# Designing a nanobody against the PI3Kα Ras-binding domain

A tyrosine on a target helix, met by both CDR1 and CDR3 of the starting nanobody, is the landmark of this site. The target is the Ras-binding domain of human PI3Kα (phosphatidylinositol 4,5-bisphosphate 3-kinase catalytic subunit alpha).

Target sequence: KGQIIVVIWVIVSPNNDKQKYTLKINHDCVPEQVIAEAIRKKTRSMLLSSEQLKLCVLEYQGKYILKVCGCDEYFLEKYPLSQYKYIRSCIMLGRMPNLMLMA

Starting nanobody: DVQLVESGGGLVQAGGSLRLSCAASGFSISSNLFYWGRQAPGKGREWVSGITSRNGYTAYASSVKGRFTISRDNAKNTLYLQMNNLKPEDTALYYCARLQRSGELPLRMYWGQGTQVTVSS

The two are predicted to dock like this:
Amino acid sequence: KGQIIVVIWVIVSPNNDKQKYTLKINHDCVPEQVIAEAIRKKTRSMLLSSEQLKLCVLEYQGKYILKVCGCDEYFLEKYPLSQYKYIRSCIMLGRMPNLMLMA
Amino acid sequence: DVQLVESGGGLVQAGGSLRLSCAASGFSISSNLFYWGRQAPGKGREWVSGITSRNGYTAYASSVKGRFTISRDNAKNTLYLQMNNLKPEDTALYYCARLQRSGELPLRMYWGQGTQVTVSS
């Protein structure tokens, strides 16, 4: 169905602890759509209305970028995830991509 | 110190108008997402309106759409809620809220103490 599972890592203040969020997304999503899903997942415990969540996504979606964990590869373009070498490699090897959400 | 202080509430007749203010101190409202919410006696909190920082996108709960207008004045560091055609069911404690990141994602909501609005029939 074109779905992949992506692990998103987030640094949480004040102790610089890491939290991870697992997202099931379409491999044709662009990085900004992945960021939007990460925001939705992280804020779920706040029990935001759909209208609040829409504004939250609009506010913060452009303030983050995605990076491959453990190296300096950034998702700065607007290509579908399936066009990125790291993502294709993970799919071929049956591995979940691990990405860092950066401000 | 980071602070949100609401004002402008009061008693008003049905059909009347009020403008609420939310004065921010210790940070700039120009870079933040804000909500107005309200809590009627014996009820849970209800989201009323919100405004984004850069493009000023606004949204409203269906119960207030067309009657309430959210706005901001960056120079005064103040958020506003203009409330027109007020109804008794608008009676509530109105508060502004700031959604602030904890770490890399928004995790935390800060509220003011609120300002009471009472609409008599």

All structures and outcomes here come from computation, not from experiment. Numbering runs sequentially along each chain and follows no antibody scheme. Each step alters the baseline, the best design so far, and is compared with it.

## Step 1: R101V

Binder Arg101, in CDR3, rests against target Tyr60 and Tyr64. How does R101V affect complex formation?

Prediction: It has little effect, so the baseline stays.

Valine touches both tyrosines too, suggesting that a short nonpolar side chain can stand in for arginine's stem.

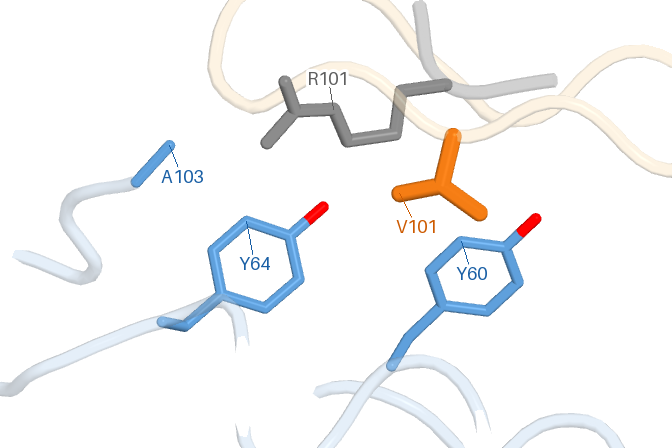
R101V beside target Tyr60 and Tyr64, with the old side chain gray, the new one orange and target residues blue. These views use one predicted model apiece and draw its polar contacts as dashes; only those that persist from model to model count as bonds in the text.

## Step 2: P106D+L107F

In CDR3, Pro106 touches target Tyr60, and Leu107 touches target Lys42. If built, would P106D+L107F bind better than the baseline?

Prediction: Most likely, yes. Both substitutions are carried forward.

Asp106 forms a salt bridge with target Lys42, while Phe107 lies against target Ile39, Lys42, Thr43, Met46 and Tyr60. Charge pairing and fuller packing may both help, but this step cannot separate them.

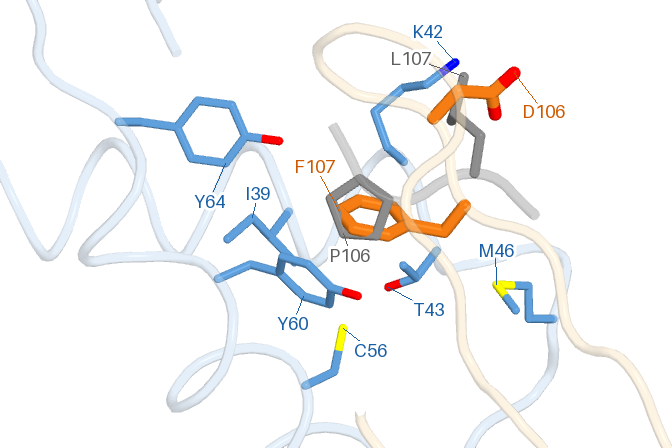
P106D+L107F with target Ile39, Lys42, Thr43, Met46 and Tyr60.

## Step 3: S53Y

Ser53, in CDR2, hydrogen-bonds to target Glu59 through both backbone and side chain. Does S53Y improve the binder?

Prediction: It appears not; binding is about the same, and serine stays.

Tyrosine keeps only the backbone bond. A new bond from the backbone of binder Arg54 to Glu59 may make up the difference.

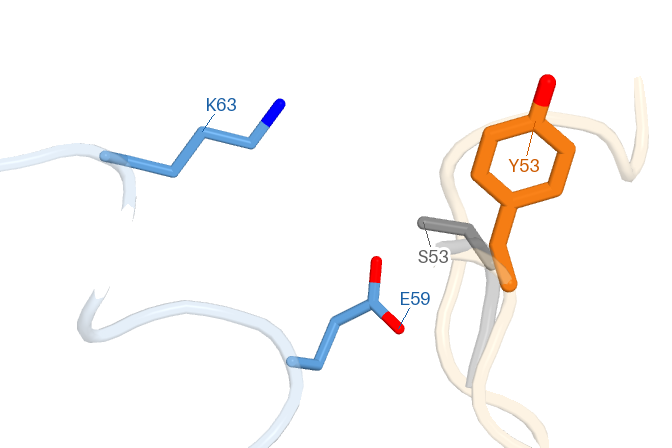
S53Y with target Glu59 and Lys63.

## Step 4: L105S

Leu105, in CDR3, sits among target Val10, Ala38, Ile39, Lys42, Tyr64 and Leu101. Which binds more tightly, L105S or the baseline?

Prediction: Neither; they look equivalent, and leucine is retained.

Serine reaches only target Val10 and Lys42, but it hydrogen-bonds to the lysine, which perhaps offsets the lost packing.

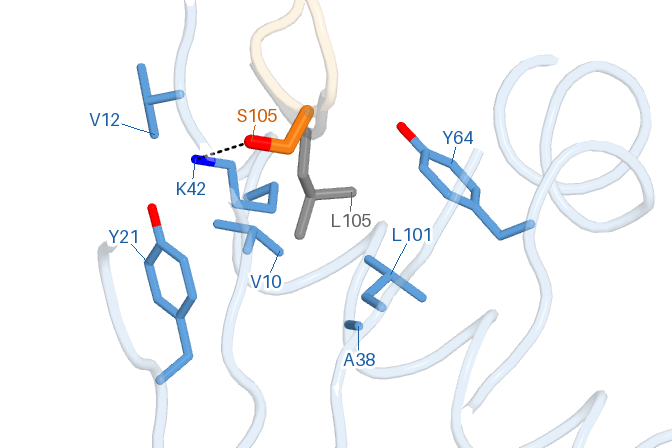
L105S with target Val10, Ala38, Lys42, Tyr64 and Leu101.

## Step 5: E104I+F107L

In CDR3, Glu104 touches target Val10 and makes a backbone hydrogen bond to target Tyr64, while Phe107 lies against the target's helices. Does E104I+F107L gain or lose affinity?

Prediction: Neither; affinity is essentially unchanged, and the pair is not kept.

Ile104 keeps those contacts and adds packing against Tyr64, whereas Leu107 reaches only target Thr43 and Tyr60. A gain at one position may cancel a loss at the other.

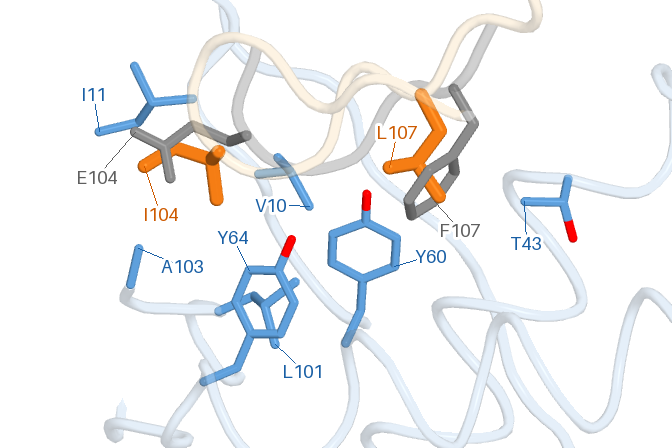
E104I+F107L with target Val10, Thr43, Tyr60 and Tyr64.

## Step 6: M109I

Met109, in CDR3, leans on target Met46. What does M109I do to complex formation?

Prediction: Complex formation is largely unaffected, so methionine remains.

Isoleucine also meets Met46, so either nonpolar shape seems to serve.

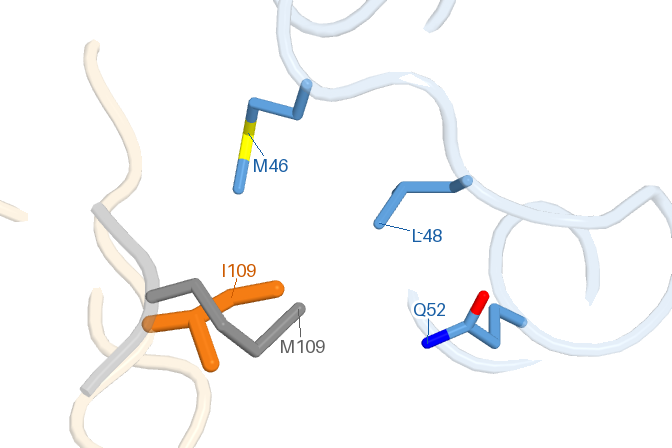
M109I with target Met46, Leu48 and Gln52.

## Step 7: E104P

Binder Glu104 still lies against target Val10, its backbone bonded to target Tyr64. Would an E104P variant beat the baseline at binding?

Prediction: Most likely it would, and E104P joins the baseline.

Proline preserves both contacts and also reaches target Val12. An uncharged, nonpolar side chain probably suits these valines better than a carboxylate, which is costly to shield from water.

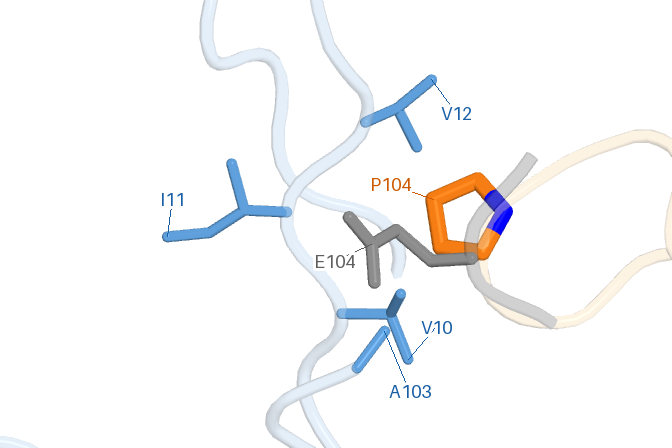
E104P with target Val10, Ile11 and Val12.

## Step 8: Y35S

Tyr35, in CDR1, hydrogen-bonds to the backbone of target Gln52 and presses against that residue and target Leu55. Is the binder improved by Y35S?

Prediction: It appears not; binding worsens, so tyrosine stays.

Serine only grazes Gln52. It is probably too short to replace the ring's packing or to place its hydroxyl at the target's backbone.

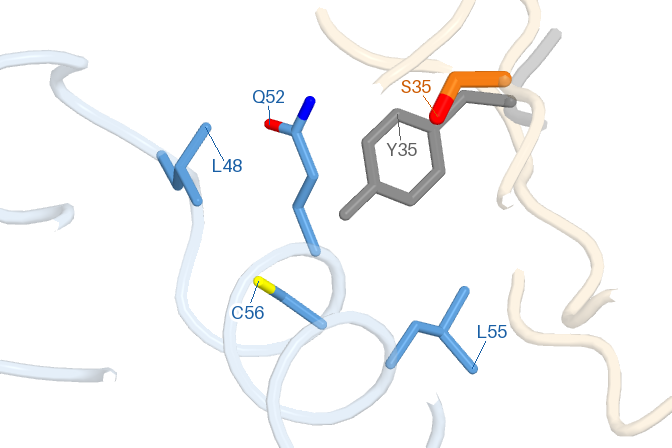
Y35S with target Gln52, Leu55 and Cys56.

## Step 9: R101E

Binder Arg101 now both touches and hydrogen-bonds to target Tyr60 and Tyr64. Which holds the target more tightly, R101E or the baseline?

Prediction: The R101E variant, slightly. It becomes the baseline.

Glutamate still contacts both tyrosines and bonds to Tyr64, though the backbone bond to Tyr60 goes. A negative charge may sit more comfortably near target Lys63, but this model shows no salt bridge between them.

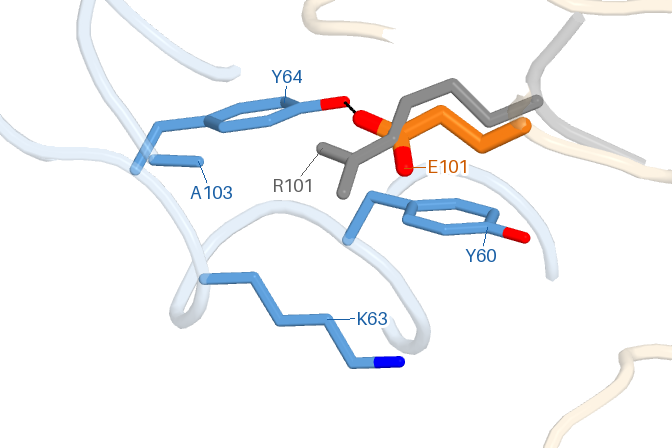
R101E with target Tyr60, Lys63 and Tyr64.

## Step 10: S53K

Binder Ser53 holds target Glu59 through its hydroxyl and backbone. Does S53K raise or lower affinity?

Prediction: Neither; affinity stays level, and the baseline stands.

Lysine keeps the backbone bond and lies along Glu59, but brings its charge near target Lys63. A salt bridge appearing between binder Glu101 and Lys63 may balance that repulsion.

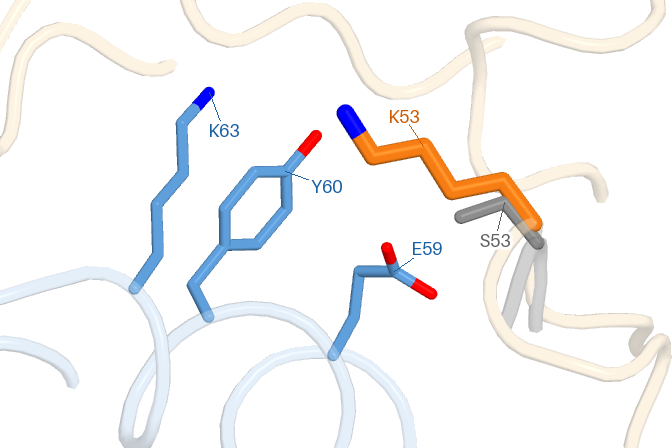
S53K with target Glu59, Tyr60 and Lys63.

## Step 11: P104Y

In the current baseline, binder Pro104 rests on target Val10. How does complex formation respond to P104Y?

Prediction: It hardly shifts, so proline is kept.

Tyrosine touches Val10 and adds packing and a backbone bond with target Tyr64, while binder Leu105 loses its Val10 contact and its own bond to Tyr64. The loop seems to trade contacts evenly.

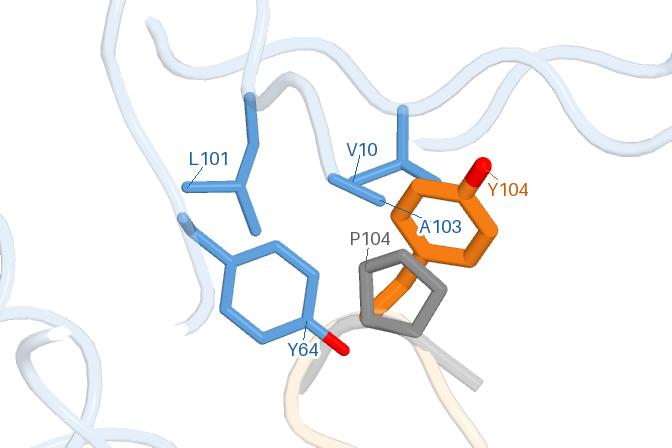
P104Y with target Val10, Tyr64 and Leu101.

## Step 12: Q100A

Gln100, in CDR3, only brushes target Tyr60. If made, would Q100A outdo the baseline at binding?

Prediction: Probably not; they would be even. Glutamine stays.

Alanine's contact is just as faint, suggesting that this side chain contributes little to the interface.

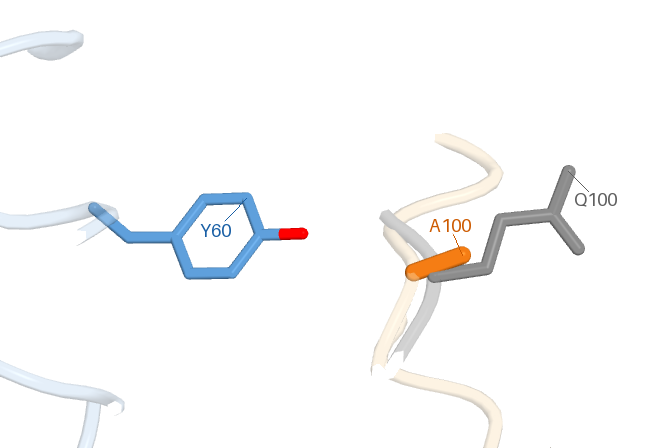
Q100A with target Tyr60.

## Step 13: Y57K

Tyr57, in CDR2, lies against target Leu58. Does Y57K make a better binder?

Prediction: Apparently not; binding is much the same, and tyrosine remains.

Lysine also touches Leu58, its hydrocarbon stem presumably doing the ring's job.

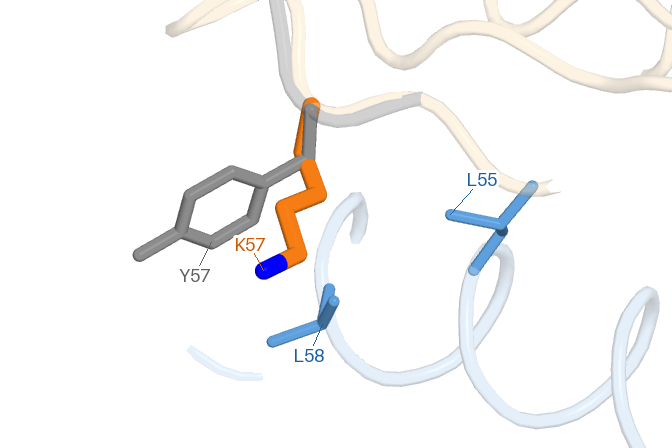
Y57K with target Leu55 and Leu58.

## Step 14: P104I

Binder Pro104 has target Val10 as its packing partner. Of P104I and the baseline, which binds more tightly?

Prediction: Neither has the edge, so the baseline holds.

Isoleucine spreads over target Val10, Tyr64, Leu101, Met102 and Ala103, while binder Leu105 loses touch with Val10 and binder Tyr57 with target Leu58. Since isoleucine and tyrosine both match proline, the gain in step 7 probably owes more to replacing glutamate than to proline's rigidity.

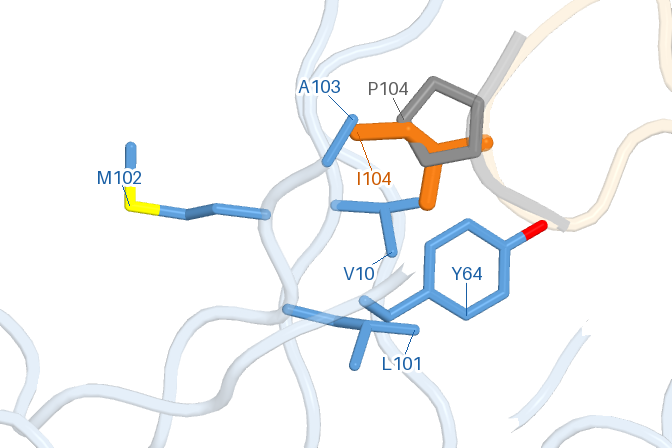
P104I with target Val10, Tyr64, Leu101, Met102 and Ala103.

## The resulting design

The best design carries R101E+E104P+P106D+L107F. It is predicted to bind far better than the starting nanobody, and its interface is modelled with confidence.

Final sequence: DVQLVESGGGLVQAGGSLRLSCAASGFSISSNLFYWGRQAPGKGREWVSGITSRNGYTAYASSVKGRFTISRDNAKNTLYLQMNNLKPEDTALYYCARLQESGPLDFRMYWGQGTQVTVSS

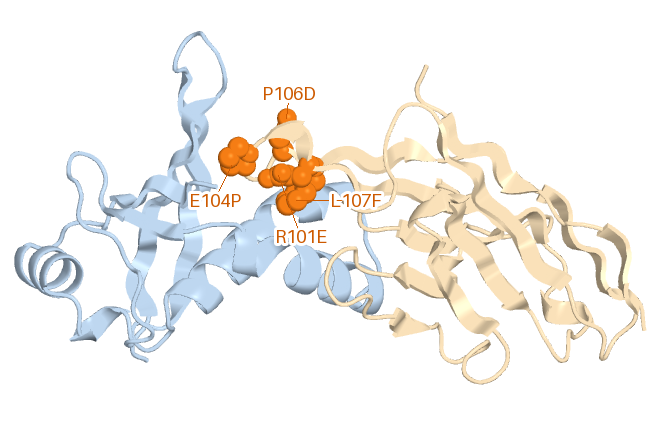
The whole final complex, with the target pale blue, the binder pale orange and the R101E+E104P+P106D+L107F side chains as orange spheres.

## What this target wants from a binder

The predictions favor keeping binder Tyr35, whose ring and hydroxyl reach the target helix at Gln52 and Leu55. Binder Leu33, Trp47, Ala59 and Leu99 also line this helix, though no substitution tests them.

The predicted gains all lie in CDR3. Binder position 104 prefers an uncharged, largely nonpolar residue against target Val10, with proline, tyrosine and isoleucine doing equally well. At binder position 101, glutamate is slightly favored over arginine. Binder Asp106 and Phe107 are favored as a pair: the ring covers target Ile39, Thr43, Met46 and Tyr60, although the aspartate's salt bridge is not seen in the final model.

Binder positions 53, 57, 100, 105 and 109 tolerate the substitutions tried, and a wider spread of contacts does not by itself improve predicted binding. The predictions argue against shrinking binder Tyr35 to serine, against glutamate beside target Val10 and, more weakly, against arginine at binder position 101.